# A minibinder against a Gemmata RNA methyltransferase

The target was an RNA methyltransferase from Gemmata, possibly just one domain of the protein. Its site combined hydrophobic side chains on strands and loops with several lysines and arginines.

Target sequence: MPGPRKTSAKATTDPQLVERVRVVLNGTRSVVEKKLFGGIAWLLNGNVCVGVWQRWLIARLGGDDVAALRDPNVRPFDITGKPMRGWVKVEPAGCATDDELRDWVQQCVAFVRTLPVK

Starting 70-residue minibinder: SLHERKLAEYEKRFAEINELAAKKNAPPSIYDQLVFLFFFIQGYKPGEDASEKEIEKMLKDYLEKVEALN

Co-folded model of the target and the binder:
Amino acid sequence: MPGPRKTSAKATTDPQLVERVRVVLNGTRSVVEKKLFGGIAWLLNGNVCVGVWQRWLIARLGGDDVAALRDPNVRPFDITGKPMRGWVKVEPAGCATDDELRDWVQQCVAFVRTLPVK
Amino acid sequence: SLHERKLAEYEKRFAEINELAAKKNAPPSIYDQLVFLFFFIQGYKPGEDASEKEIEKMLKDYLEKVEALN
């Protein structure tokens, strides 16, 4: 029985968003970019800080995740029907300007700086 | 397809680990590991035995770590 030829046309990581995140983090010390199978992550002091998956910015906000979800451009980081606590995904409209993207990334940096250095 | 069934199995097992971590108020280091596992599962490709072995190892290891939390 033939299955569907494809289930999603948007399986690849947005290279323009990746480059924009690189620019925002350019002046941040102790950041390491790690290419993973399904996306890209940036680690600050060895802790995952922010990532890009498909079209979304994947933002680590810790306890601020609930407040962020009140924004209509913010979705739960819901991988398999279960949100990951402390993480959200931001729709492209929510980080369309460089100021918006910088604000999200800086919130992630602020949270991760509260974590032990690895 | 076999690929689709394997992916669905991995995603179900991931969701179980994520739910258990939430119930146990897992520390931030567990969520570093979960996000890596998420990306490995999302990059799974049929016919890459090393990919399957790595995902299976991570699923087993992270479940054990989360089960061991108080």

The binder's first helix lay along the target's loop from I79 to R85. Its second helix covered the target's L36, V48, W53, F77 and W87 and reached R60 and K118. All structures and changes in binding described here were computed, and none was measured. Each step made substitutions in the working design, the best one so far, and was judged against it.

## The ends of the second helix

The first step, G43Q, replaced a binder glycine that only grazed the target's F37 and G38. The modeled complex suggested that it loosened binding. The binder adopted a different pose, with its Q43 against the target's M84, perhaps because the original pose left little room for a side chain. The glycine stayed.

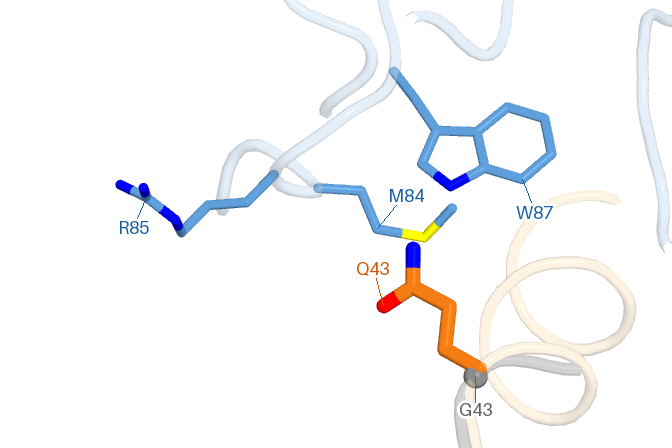
G43Q with the old binder laid onto the new pose, showing the old residue in gray, the new one in orange and the target's M84, R85 and W87 in blue. The close-ups each come from a single predicted structure, whose polar contacts are dashed; the discussion ignores those that don't recur across predictions.

P28E changed a binder proline that rested on the target's L115 and made a backbone hydrogen bond to its R60. Predicted binding improved over the working design. The glutamate kept both contacts, added a salt bridge to R60 and lay against the target's F111. It probably suited this spot by offering a charge to the arginine and methylene groups to the hydrophobic neighbors. P28E was carried forward.

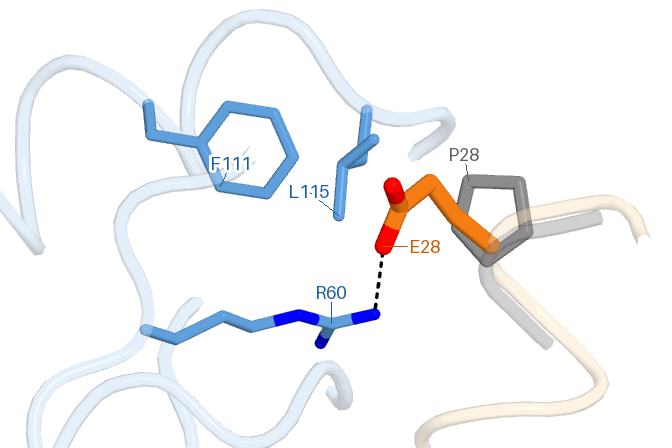
P28E beside the target's R60, F111 and L115.

E28Q then put a neutral amide in place of the carboxylate paired with the target's R60. Compared with the working design, this binder showed a large loss of predicted affinity. No reliable pose emerged. Glutamine has nearly the same shape, which pointed to the charge, although the uncharged proline had supported a pose. The glutamate was retained.

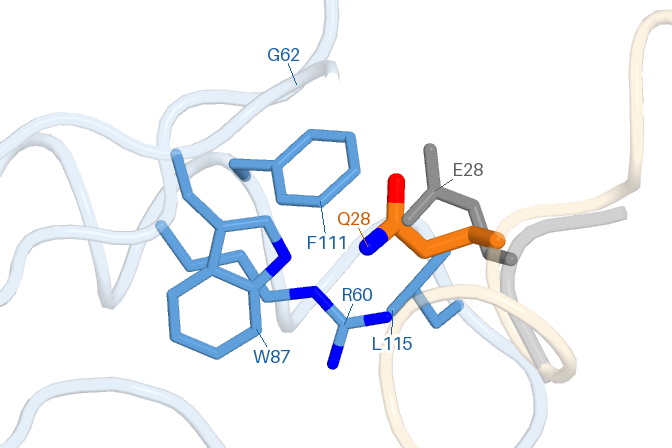
E28Q laid onto the earlier pose, near the target's R60, F111 and L115.

D32L+Q42I altered two polar binder residues. D32 formed salt bridges with the target's R60 and K118 and a hydrogen bond to the backbone of its V48, while Q42 lay on the target's W53. Modeling suggested that the pair greatly weakened binding, and it was dropped. The binder could not be placed with confidence. Leucine can make none of the aspartate's polar bonds, a plausible cause, but neither substitution was tested alone.

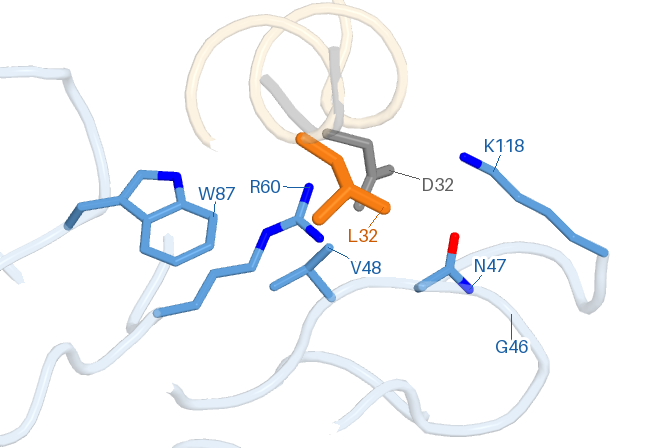
D32L from D32L+Q42I, laid onto the earlier pose near the target's V48, R60 and K118.

## The aromatic face and the arginine beside it

F38Y added a hydroxyl to the binder ring that sat against the target's W53, F77 and I79. Computed binding deteriorated sharply, and the pose became uncertain. A hydroxyl among such nonpolar neighbors may have lacked both room and a hydrogen-bond partner. Phenylalanine remained.

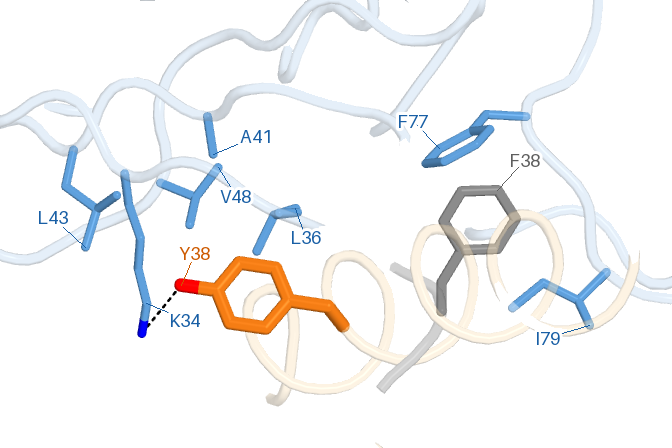
F38Y with target residues including L36, V48, F77 and I79.

E28Y exchanged the binder glutamate, which contacted the target's R60, F111 and L115, for an aromatic residue. Predicted affinity fell far below that of the working design. The tyrosine kept the backbone bond to R60 and the contact with F111, and it reached the target's G62, R85 and G86, but the salt bridge and the L115 contact disappeared. Elsewhere some packing shifted, and the binder's F39 lost its backbone hydrogen bond to the target's G38. As with glutamine, the result suggested that a neutral side chain could not stand in for the carboxylate, and the substitution was discarded.

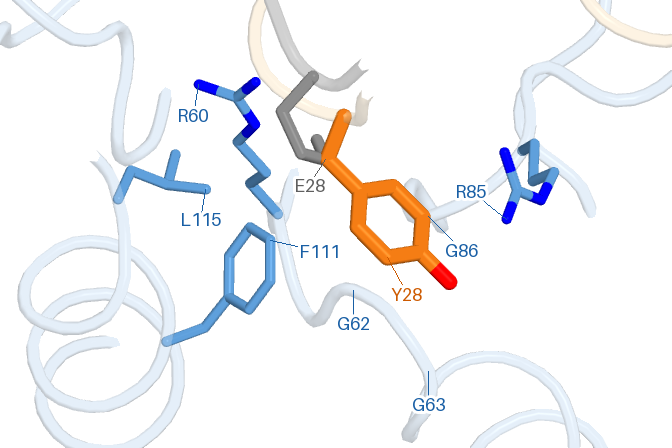
E28Y among the target's R60, G62, R85, G86, F111 and L115.

F39H changed the binder residue that covered the target's L36, G38, G39 and W53 and bonded to the backbone of G38. The model indicated much looser binding and gave no dependable pose. The smaller, more polar imidazole was probably a poor cover for this surface, so F39 was kept.

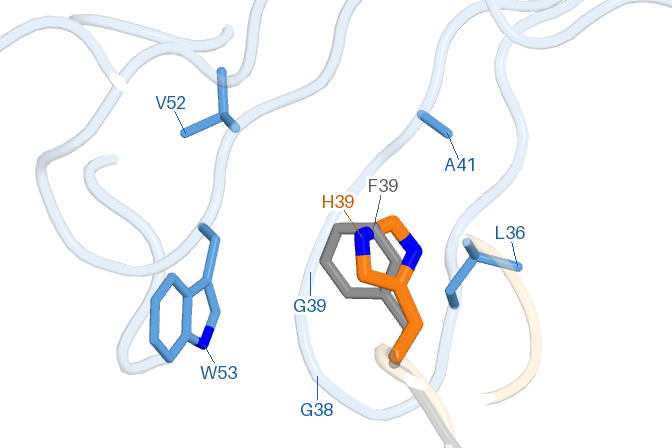
F39H laid onto the earlier pose, near the target's L36, G38, G39 and W53.

F38M put a flexible chain in place of the binder ring facing the target's W53, F77 and I79. Predicted binding worsened greatly, with no well-defined complex. Taken with the tyrosine result, this implied a preference for a side chain that was both flat and nonpolar. The phenylalanine again stayed.

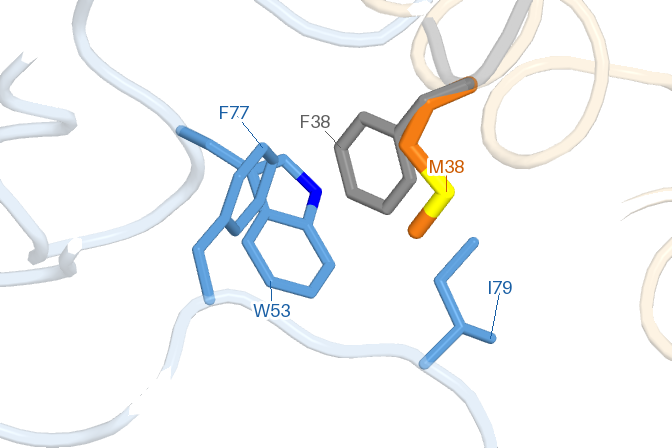
F38M laid onto the earlier pose, beside the target's W53, F77 and I79.

## Along the target's methionine loop

E19W replaced the glutamate on the binder's first helix that formed a salt bridge with the target's K82. Relative to the working design, the variant showed a steep drop in computed affinity and was set aside. Its placement was unresolved, but trading a charge pair for a bulky ring was a likely cost.

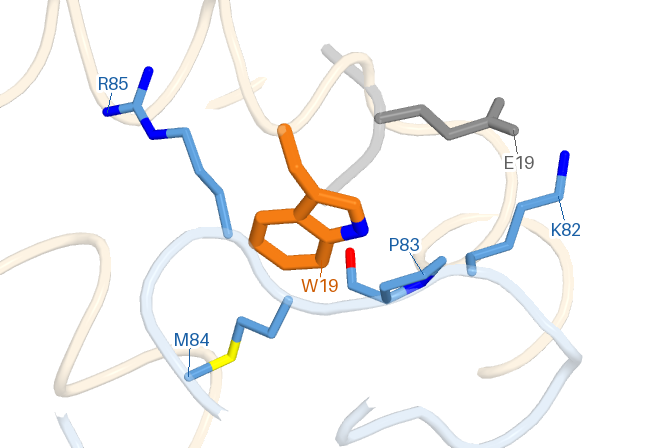
E19W laid onto the earlier pose, near the target's K82, P83, M84 and R85.

L34M changed a binder leucine that only brushed the target's M84. Modeling suggested far weaker binding and yielded no trustworthy pose. So faint a contact did not explain the size of the effect. Leucine was retained.

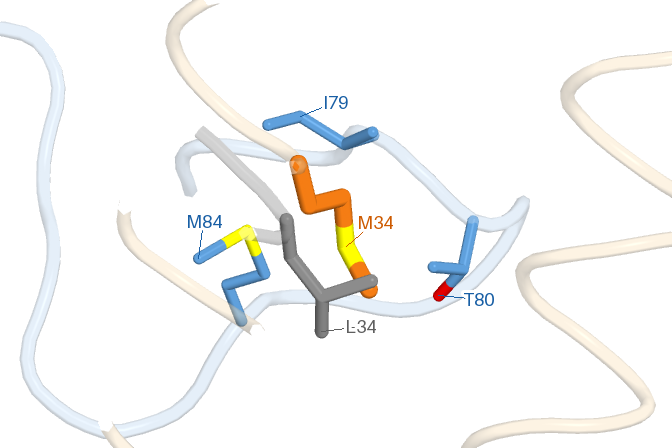
L34M near the target's I79, T80 and M84.

A26M enlarged an alanine in the loop between the binder's helices, whose backbone hydrogen-bonded to the target's R85. Binding was predicted to deteriorate severely, and no convincing complex formed. Methionine could in principle make the same backbone bond, so its bulk may have disturbed the turn. The alanine stayed.

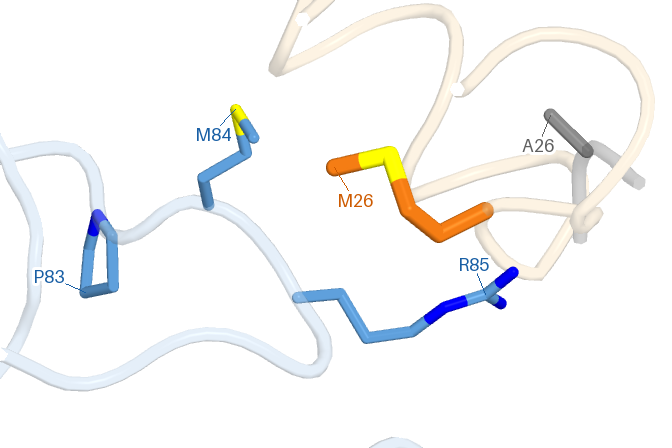
A26M laid onto the earlier pose, near the target's P83, M84 and R85.

## The center of the hydrophobic patch

Y31V+F36V shrank two binder aromatics. Y31 lay on the target's M84 and R85, and F36 on the target's L36, L43 and V48. This binder showed a major loss of predicted affinity and was not pursued. Its pose was uncertain. Valines cover less surface and favor helices only weakly, although the loss could not be assigned to either position.

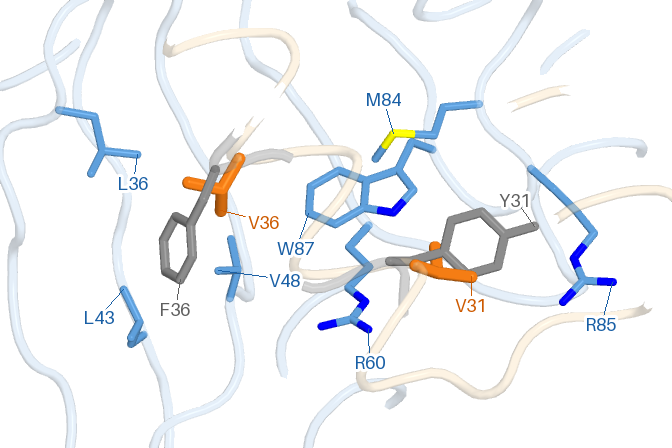
Y31V+F36V laid onto the earlier pose, with the target's L36, L43, V48, M84 and R85.

V35F enlarged the binder valine that touched the target's V48, M84 and W87. The modeled complex suggested that it tightened binding. The ring kept V48 and W87, left M84 and reached the target's L36 and A41, apparently filling space that valine could not. The gain came even though the binder's F39 lost its backbone bond to the target's G38. V35F joined the working design.

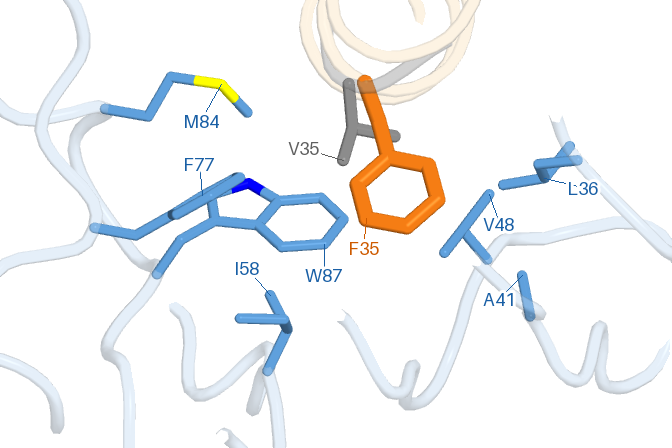
V35F among the target's L36, A41, V48, M84 and W87.

F35W+F39Y modified two binder rings, F35 against the target's L36, A41, V48 and W87, and F39 against the target's L36, G38, G39 and W53. Computed binding declined steeply, leaving no credible pose. Either the larger indole or the added hydroxyl could have spoiled a close fit, and both phenylalanines were kept.

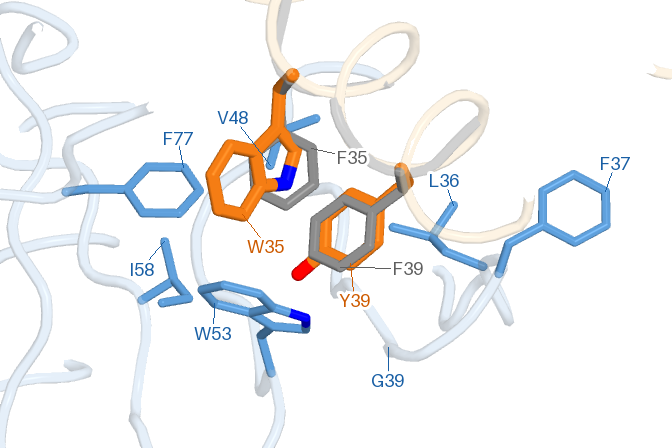
F35W+F39Y laid onto the earlier pose, near the target's L36, G39, V48 and W53.

F35L put a branched aliphatic side chain in place of the binder ring that spanned the target's L36, A41, V48 and W87. Against the working design, it brought a large loss of predicted affinity. Leucine touched the target's V48, F77, M84 and W87 but, like valine, missed L36 and A41. The backbone bond between the binder's F39 and the target's G38 returned without compensating. The ring's reach across the patch seemed to matter more, and F35 remained.

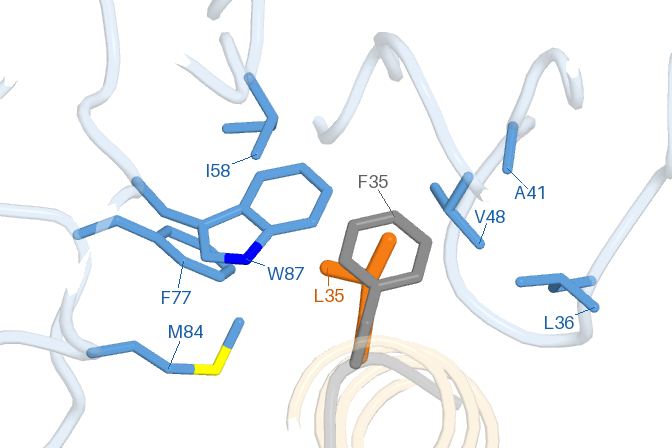
F35L among the target's L36, A41, V48, F77, M84 and W87.

## The margins of the interface

Q33D changed a binder glutamine that had no persistent contact with the target. The model suggested stronger binding. The aspartate made no lasting contact either, while the target's M84 gained a contact with the binder's F14 and lost one with its Y31. These shifts did not clearly explain the gain, though added negative charge may have suited the basic residues of the site. Q33D was adopted.

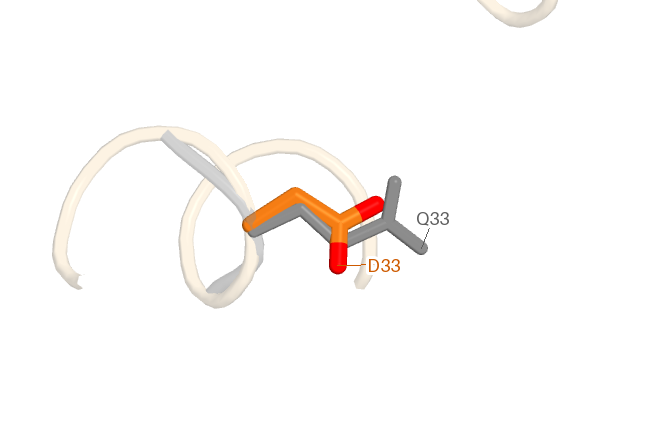
Q33D, with no target residue close enough to be drawn.

E11H+P46D altered the binder's E11, which touched the target's I79, and its P46, which made no steady contact. Predicted binding improved over the working design. The histidine lay on the target's I79 and T80. The aspartate stayed clear of the target, but the binder's nearby E48 and A50 now met the target's F37. Removing the proline may have let that segment settle, though the two contributions were not separated. Both substitutions were kept.

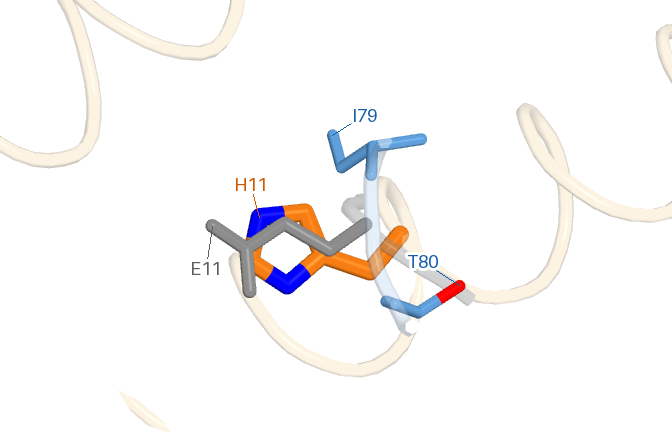
E11H from E11H+P46D, beside the target's I79 and T80.

## The interface as a whole

The best design carried E11H+P28E+Q33D+V35F+P46D. Its interface was modeled with confidence, and its predicted binding was far better than that of the starting design.

Final sequence: SLHERKLAEYHKRFAEINELAAKKNAPESIYDDLFFLFFFIQGYKDGEDASEKEIEKMLKDYLEKVEALN

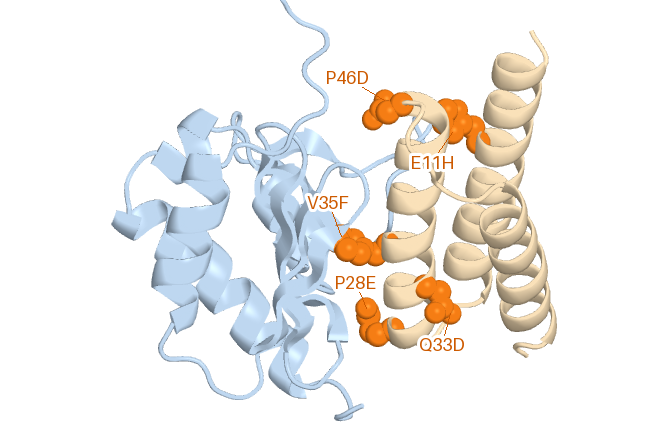
The whole final complex, with the target in pale blue, the binder in pale orange and side chains differing from the start as orange spheres.

The predictions favored a core of phenylalanines on the binder's second helix. Position 35 spanned the target's L36, A41, V48 and W87, position 38 met its W53, F77 and I79, and position 39 covered its L36, G38, G39 and W53. The binder's Y31 and F36 extended this face, although they were tested only together.

Around that core, the predictions favored acidic binder residues facing the target's basic ones: E28 at R60, E19 at K82 and, on less direct evidence, D32 at R60 and K118. The binder's D33, and H11 together with D46, were favored for less certain reasons.

The changes to avoid, by these predictions, were neutralizing those salt bridges, making the core rings smaller or more polar, and adding bulk at the binder's A26 or G43. Even a conservative swap at its lightly engaged L34 was strongly disfavored.